# Shaping a nanobody against a winged helix-turn-helix domain

The starting design is a 124-residue nanobody that rests all three CDR loops and part of its framework on a mostly helical face of its target, a winged helix-turn-helix domain-containing protein from an unclassified Polynucleobacter. All structures and binding effects here are computed, not measured.

Target sequence: MMQYLSVFEALGNQTRLNAFNFIYRSGQNGARPKDIIEQYGLDSGTLDFHLKKLMAVNLITLRKGGTKGRYFPNQDLPKGLNQLFAEELLPH

Starting nanobody: QVQLQQSGGGLVQAGGSLRLSCAASGRTSSIVLMGWFRQAPGKEREFVGGIWWADGRTTYADSVRGRFTISRDDAKATVYLQMNSLKPEDTAVYYCATLEYDRRGGTLSLDVIWGQGTQVTVSS

Predicted starting complex, target first:
């Protein structure tokens, strides 16, 4: 089971939140680090630090397709959030 | 949307106590999780603790465990941070926060809604 308060802690940094949302908007296509860097004006070392923190709490995964890696949403996150956000209380 | 209004805070001597409040307004029925963060001068904002709205479960950062307590008043949509045995190291701006969840267009998007911050100063 995902530890939701650890997730809250991880998302409490604006740079990590921005990266999280960018990756989740990318969905099945995944997100390349260079696109996130360009969007938010980050250096690669800073972004790498934050992406590792997001992976440590299981919010994102890294897949290496061919020569370049892409970061993807965790497929199970919506299920965990549904348990927290009682489905009848969330707008859909 | 949810808005968070903080109150409490101030100057207190080491060993003393303070209680911070964070009142939510707007779409408060969507609150699932509320938490407290703090930011000392020149440092990154750090997590202090959080509370599940539905069942009242809490968690705390190691640095405050046993000294700080989070509680809630569901009827007032308000979360509290009771700070006891305060130390000079607890001096910071304290922020309450909640998660806002959006599935617009079938894509999950999270945002953190922040209170305005309140200064806590602990003198030796």
């Amino acid at each position: 089971m995902m530890q939701y308060l650890s997730v809250f802690e991880a998302l409490g940094n604006q740079t990590r939140l921005n990266a999280f949302n960018f990756i989740y908007r990318s969905g099945q296509n995944g997100a390349r680090p260079k696109d996130i860097i360009e969007q938010y004006g980050l250096d690669s070392g800073t972004l790498d630090f934050h992406l590792k923190k997001l992976m440590a709490v299981n919010l994102i995964t890294l897949r290496k397709g061919g020569t370049k890696g892409r970061y993807f949403p965790n497929q199970d996150l919506p299920k965990g959030l549904n348990q927290l956000f009682a489905e009848e209380l969330l707008p859909h | 949307q949810v808005q968070l209004q903080q109150s409490g805070g101030g100057l207190v001597q080491a060993g003393g106590s303070l209680r911070l409040s964070c009142a939510a307004s707007g779409r408060t029925s969507s609150i699932v999780l509320m938490g407290w963060f703090r930011q000392a001068p020149g440092k990154e904002r750090e997590f202090v603790g959080g509370i599940w709205w539905a069942d009242g479960r809490t968690t705390y950062a190691d640095s405050v465990r046993g000294r700080f307590t989070i509680s809630r008043d569901d009827a007032k949509a308000t979360v509290y941070l009771q700070m006891n045995s305060l130390k000079p190291e607890d001096t910071a701006v304290y922020y309450c926060a909640t998660l806002e969840y959006d599935r617009r267009g079938g894509t999950l998007s999270l945002d953190v809604i922040w209170g305005q911050g309140t200064q806590v100063t602990v003198s030796s």

Numbering is sequential along each chain, not an antibody scheme, and residues belong to the nanobody unless marked as the target's. L33, F37 and L99 gather around target F8, while V32 and W52 meet target L84. In CDR3, Y101 touches target F85 and L90, and L110 lies against target F20, with a backbone hydrogen bond to target N21.

Each trial applies swaps to the template, the best design so far.

## Trial 1

Q: What do T107->L and S109->D in CDR3 do?

A: They are predicted to strengthen binding, and both enter the template. S109 only grazes target N21, whereas D109 rests against it and forms a salt bridge with target R25. Position 107 keeps touching that arginine, and the pose shifts. The charge pair plausibly helps, though neither swap is tested alone.

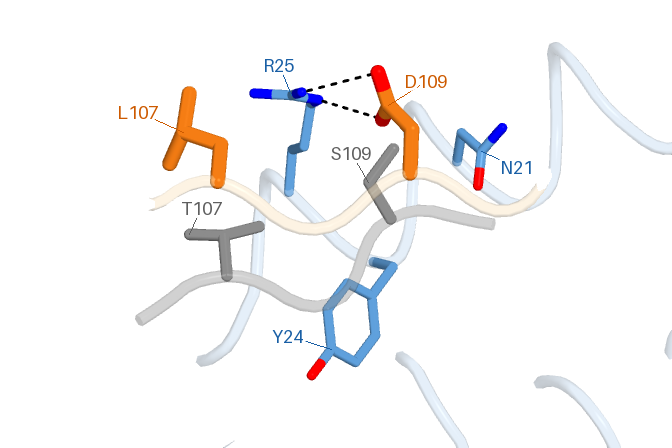
S109->D and T107->L with target N21, Y24 and R25, showing old side chains in gray, new ones in orange and target residues in blue. The close-ups each come from a single predicted structure, whose polar contacts are dashed; only those that persist from model to model count as bonds in the text.

## Trial 2

Q: How do L33->Y and M34->Y in CDR1 fare with L108->W in CDR3?

A: The modelled interaction gets much weaker. In the template, L33 touches target L5 and F8, M34 skims target F8, and L108 meets target L89 and L90. The variant has no reliable pose, so crowding by three large rings is only a guess.

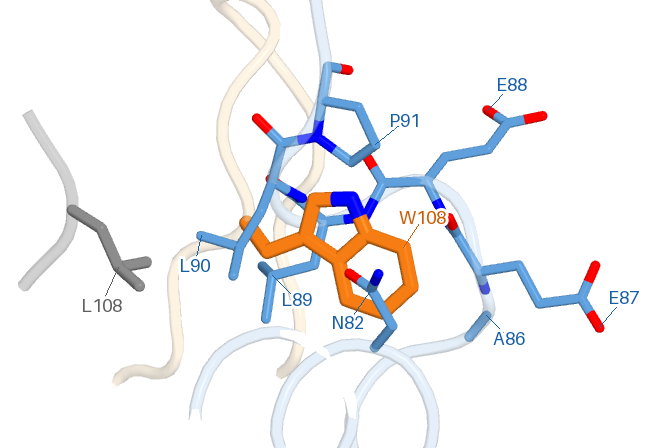
L108->W, overlaid on the earlier pose, with target E88, L89 and L90.

## Trial 3

Q: What follows from G35->A, R57->H and R103->G, one in each CDR?

A: Predicted binding weakens sharply. G35 and R57 make only marginal contacts, but R103 hydrogen-bonds to target H92 and the backbone of target L89. Glycine has no side chain to offer such bonds, which may matter, although the variant cannot be placed confidently.

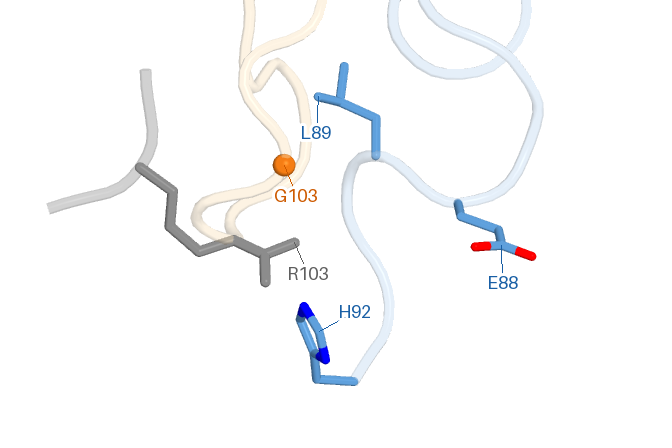
R103->G, overlaid on the earlier pose, with target E88, L89 and H92.

## Trial 4

Q: What about T98->S, R103->V and L110->I in CDR3?

A: These swaps are predicted to weaken binding greatly, and no dependable pose emerges. T98 hardly reaches target F8. Valine lacks R103's hydrogen-bonding groups, and isoleucine branches closer to the backbone where L110 fits against target F20 and L81. Either change could contribute.

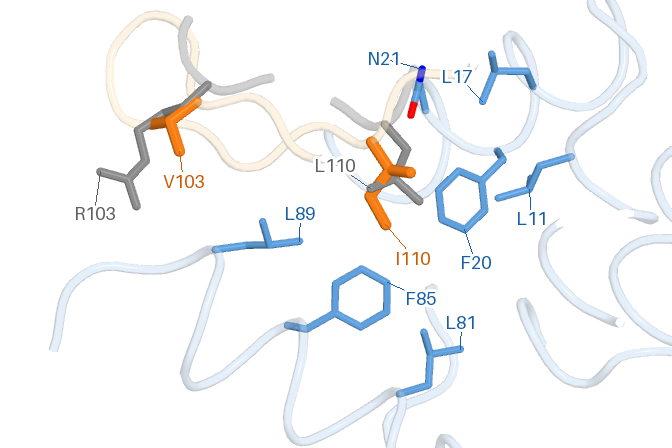
L110->I and R103->V with target F20, N21, L81 and L89.

## Trial 5

Q: What happens with Y101->H, D111->N and V112->L in CDR3?

A: The modelled interaction gets much stronger, and all three are carried forward. Position 101 moves from target F85 and L89 to target L84. Where valine makes glancing contacts, the longer L112 settles against target G12 and N13. Position 111 loses its charge and still only brushes target L17. The pose shifts, bringing F47 onto target F8 and moving W52 from target Y4 and L84 to target V7 and G80. The gain may reflect this overall reseating.

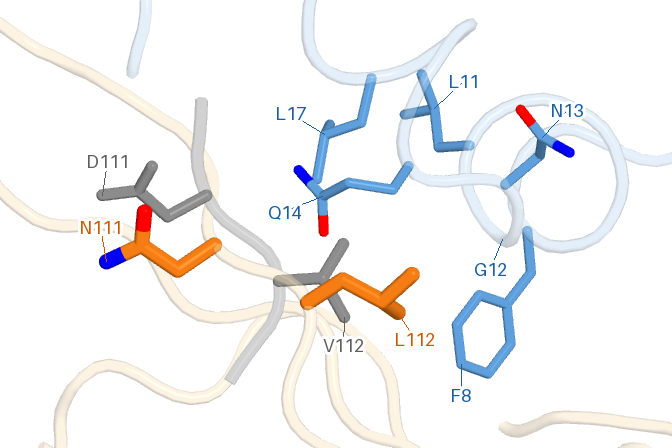
V112->L and D111->N with target G12, N13 and L17.

## Trial 6

Q: How does the template respond to R57->K in CDR2 and N111->W in CDR3?

A: Binding is predicted to weaken greatly. R57 now hydrogen-bonds to the backbone of target K79, while the shorter lysine merely grazes target L5. The salt bridge from D55 to target K79 also disappears, and W111 adds no firm contact. Releasing that target lysine may explain the decline.

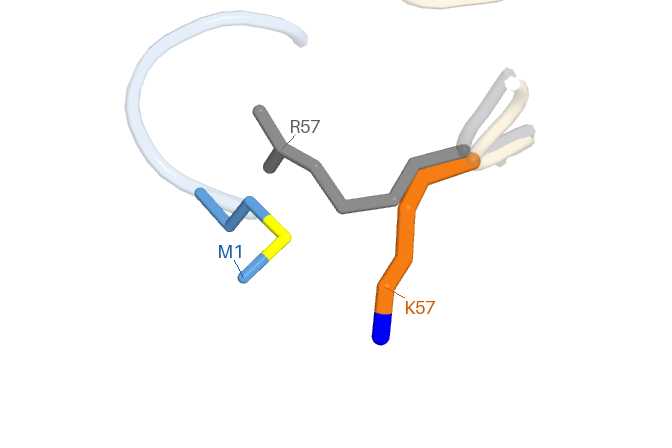
R57->K with target M1, the old binder overlaid on the new pose.

## Trial 7

Q: What comes of L33->E in CDR1 with L107->V and L112->T in CDR3?

A: A much weaker modelled interaction results. Positions 33 and 107 keep their partners, but E33 puts a charge against the nonpolar ring of target F8, probably at a cost. The smaller T112 loses leucine's hold on target G12 and N13, and D55's salt bridge breaks.

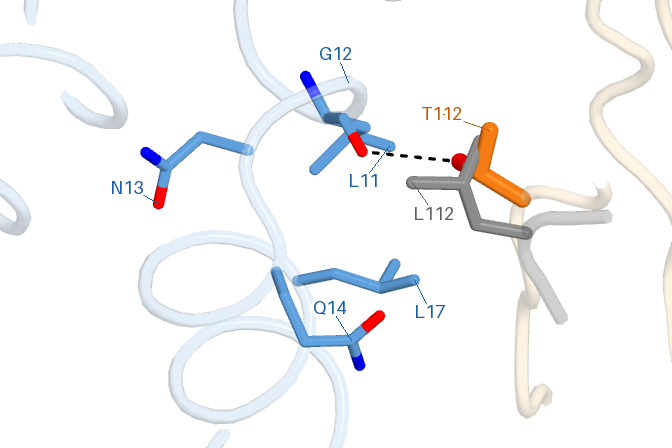
L112->T with target L11, G12, N13 and L17.

## Trial 8

Q: What is the effect of G35->Y in CDR1 with L99->F and L108->Y in CDR3?

A: Predicted binding weakens steeply. Y35 presses on target F8, which glycine scarcely touches, while F37 and position 99 lose that ring as the pose shifts. Position 108 trades packing against target L84, F85 and E88 for backbone hydrogen bonds with target N21 and R25. The added bulk seems to displace existing packing.

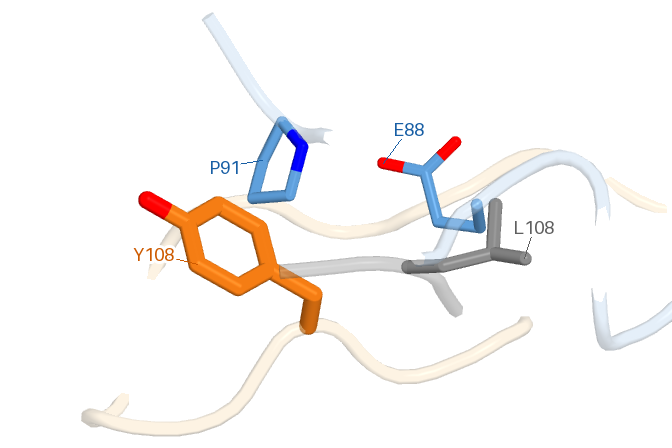
L108->Y with target E88 and P91, the old binder overlaid on the new pose.

## Trial 9

Q: Where do W52->S and T59->L in CDR2, plus L99->W in CDR3, lead?

A: The modelled interaction becomes far weaker. Serine gives up W52's broad contact with target V7, G80 and L81. In a shifted pose, L59 reaches target M2 and L5, and W99 exchanges target L11 and L17 for target V7, L81 and F85. These new contacts apparently cannot offset the losses, which include D55's salt bridge.

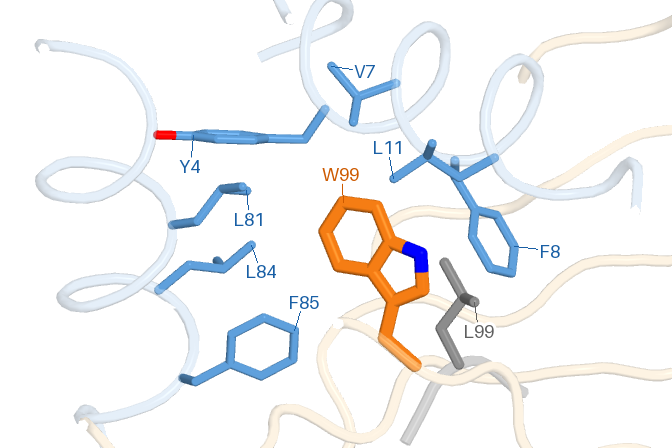
L99->W with target V7, F8, L81 and F85.

## Trial 10

Q: What do L33->Y and L107->V do as a pair?

A: They are predicted to weaken binding substantially. Position 33 still touches target F8, and position 107 target R25. However, the pose shifts, F37 and L99 lose target F8, and D55 loses its salt bridge. The larger tyrosine may disturb its neighbors, though valine's share is unknown.

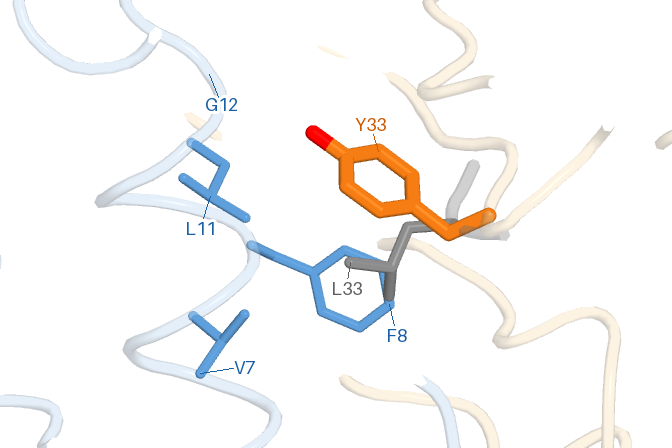
L33->Y with target V7, F8, L11 and G12.

## Trial 11

Q: How do V32->I, A54->S and L99->I, one in each CDR, fare?

A: The modelled interaction gets stronger, and this becomes the template. One carbon larger than valine, I32 turns light touches on target L81 and L84 into packing. S54 just reaches target G80. I99 keeps target F8 and L11 but releases target L17, which L110 picks up, and A97 joins in around target F8. Together these suggest a snugger hydrophobic fit.

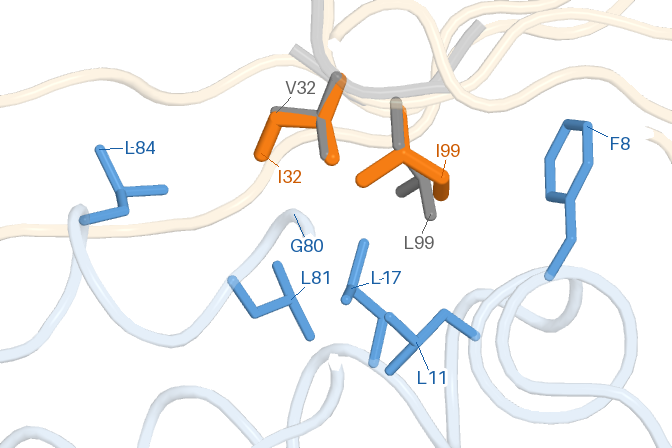
L99->I and V32->I with target F8, L11, L81 and L84.

## Trial 12

Q: What happens with L33->P, R57->K and L108->F, again spanning the CDRs?

A: Binding is predicted to weaken. P33 stays on target F8, but position 108 leaves target L84 and F85 for target Y24 as the pose shifts. K57 has no steady partner, D55's salt bridge goes, and W52 loses target G80 and L81. A loosened CDR2 is one plausible cause.

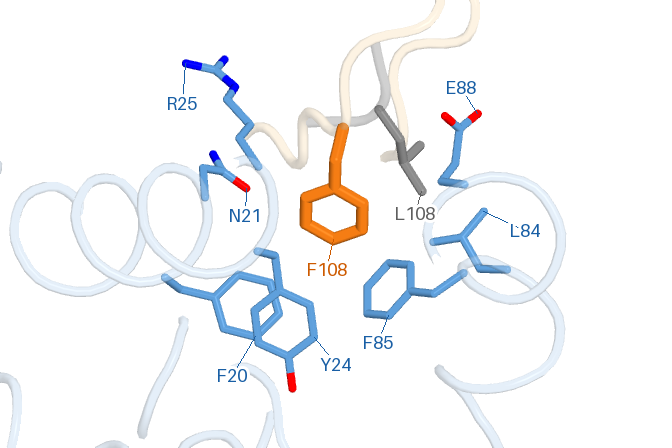
L108->F with target Y24, L84 and F85.

## Trial 13

Q: What follows from L107->H and L110->N in CDR3?

A: The modelled interaction weakens drastically. In the template, L107 lies along target R25, and L110 nestles among target L17, F20 and F85. Polar asparagine probably suits that greasy patch poorly, but there is no trustworthy pose to check.

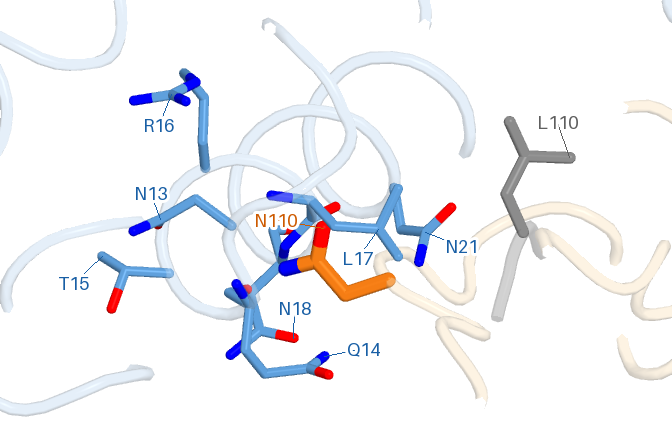
L110->N, overlaid on the earlier pose, with target Q14, L17 and N21.

## Trial 14

Q: What about R57->Y in CDR2 with H101->L and L107->I in CDR3?

A: This set is predicted to weaken binding greatly. Y57 loses arginine's bond to the backbone of target K79, I107 only skims target R25, and L110 slips off target F85. Position 101 still meets target L84. The losses may add up, but no swap is isolated.

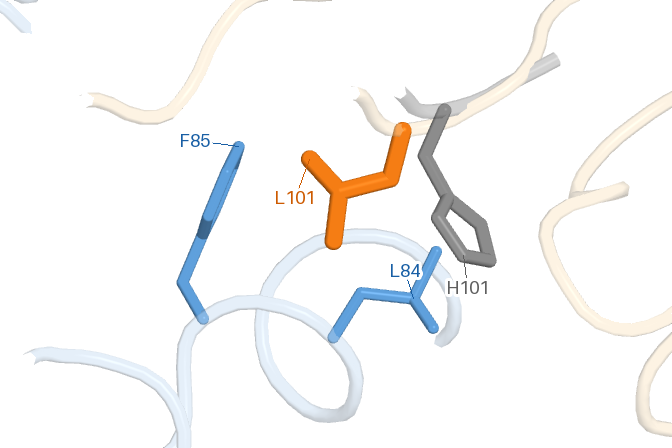
H101->L with target L84 and F85.

## Trial 15

Q: What comes of L33->M in CDR1 with L107->W and L110->M in CDR3?

A: Predicted binding gets weaker. M33 adds target V7 to its contacts, W107 adds target L90, and M110 exchanges target L17 for target L81 while keeping its backbone hydrogen bond. The contacts do not explain the decline.

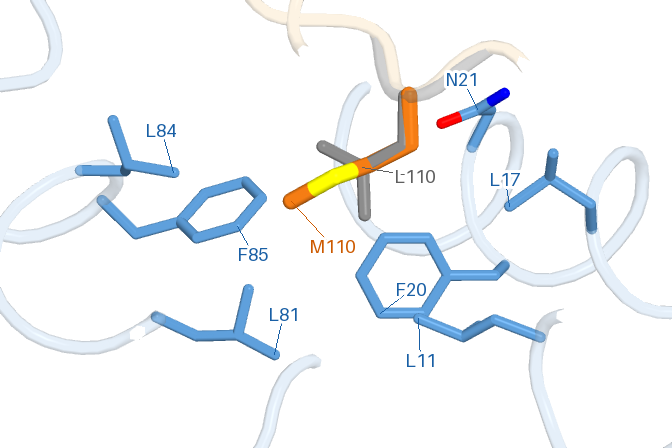
L110->M with target L17, F20, L81 and F85.

## Trial 16

Q: How does the template respond to G50->Y in CDR2 and H101->I in CDR3?

A: Its modelled interaction gets far weaker. Y50 leans on target S6 and F8, where glycine makes little contact, and position 101 moves from target L84 to target E88. I32 loses target L81, W52 loses target V7, and D55's salt bridge breaks. The new ring may wedge the surfaces apart.

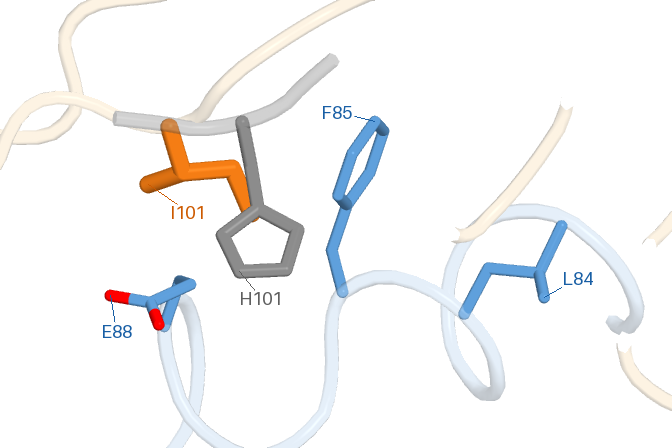
H101->I with target L84, F85 and E88.

## Trial 17

Q: What is the effect of G35->E, D55->N and N111->D, one per CDR?

A: Binding is predicted to weaken severely, and the pose is uncertain. Glutamate would bring bulk and charge close to target F8, and neutral asparagine cannot reproduce D55's salt bridge with target K79. Both are possible causes, while N111 has only a faint contact with target L17 to lose.

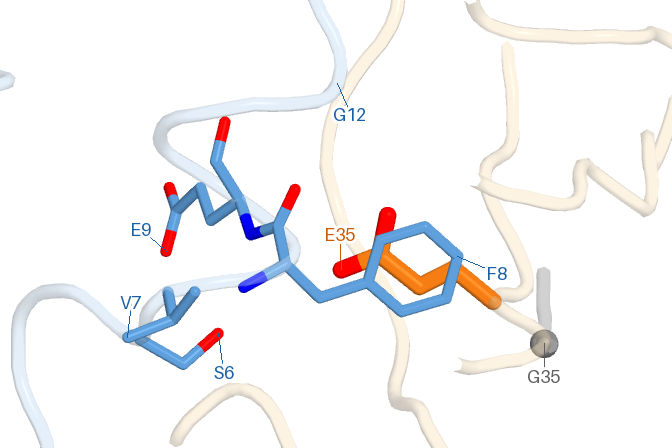
G35->E, overlaid on the earlier pose, with target V7, F8 and E9.

## Trial 18

Q: Where do G35->L in CDR1 and L107->Q in CDR3 lead?

A: They make the modelled interaction much weaker. L35 gains contact with target F8, while Q107 nearly lets go of target R25. The pose shifts, parting I32, W52 and D55 from target L81, V7 and K79, respectively. Position 35 may simply lack room for a side chain.

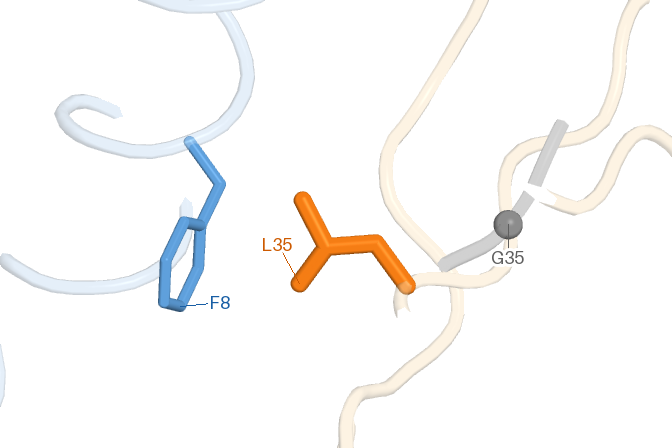
G35->L with target F8.

## Trial 19

Q: What do L33->M in CDR1 and D109->E and L110->M in CDR3 do?

A: They are predicted to weaken binding. E109 preserves the salt bridge with target R25, M33 adds target V7, and M110 adds target L11, so the contacts offer no clear reason. Holding longer, more flexible side chains in place may carry a cost.

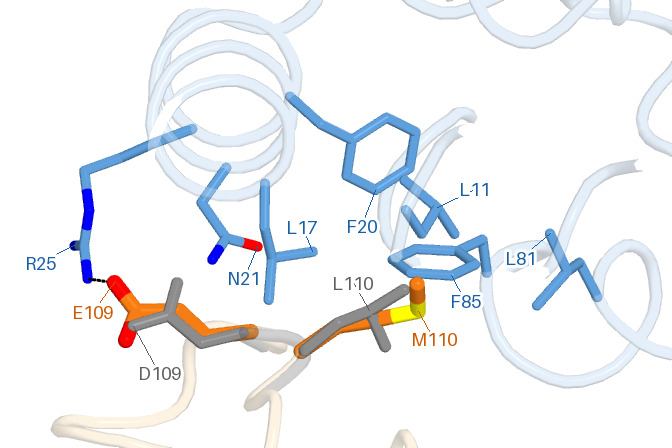
L110->M and D109->E with target L11, F20, N21 and R25.

## The overall best design

The best design is the template from trial 11: QVQLQQSGGGLVQAGGSLRLSCAASGRTSSIILMGWFRQAPGKEREFVGGIWWSDGRTTYADSVRGRFTISRDDAKATVYLQMNSLKPEDTAVYYCATIEHDRRGGLLDLNLIWGQGTQVTVSS

It carries T107->L and S109->D from trial 1, Y101->H, D111->N and V112->L from trial 5, and V32->I, A54->S and L99->I from trial 11. Its interface is modelled with confidence, and it is predicted to bind much more strongly than the starting design.

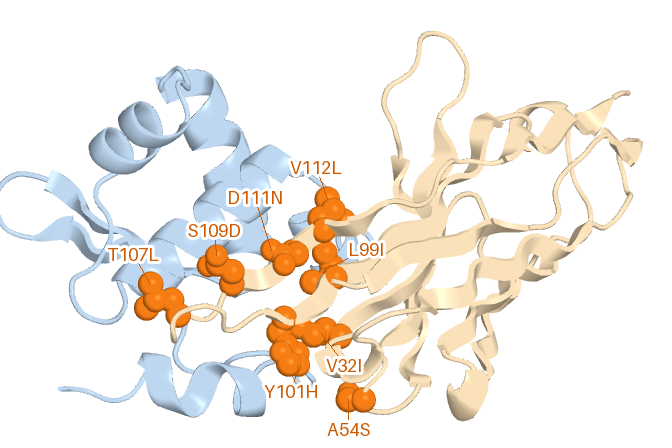
The whole final complex, with the target in pale blue, the binder in pale orange and side chains that differ from the start as orange spheres.

## What this target wants from a binder

The predictions favor a close hydrophobic fit around target F8, supplied by L33, F37, F47, A97 and I99, with glycines at 35 and 50 apparently leaving room. They also favor a broad aromatic at 52 against target V7, G80 and L81, and I32, H101 and L108 around target L84. Leucine suits position 110, among target L17, F20 and F85, and position 112, against target G12 and N13.

Polar contacts complete the preferred interface. D109 pairs with target R25, with L107 alongside. D55 and R57 hold the side chain and backbone of target K79, and R103 pairs with target E88 while hydrogen-bonding to the backbone of target L84.

Because swaps come in groups, lessons about single positions remain inferences. Still, the predictions argue against side chains at 35 or 50, large rings at 33, 99 or 108, polar replacements for the leucines at 33, 110 or 112, and loss of either R57 or R103. They favor modest adjustments that preserve both the packing and the charge pairs over bulk that merely adds contacts.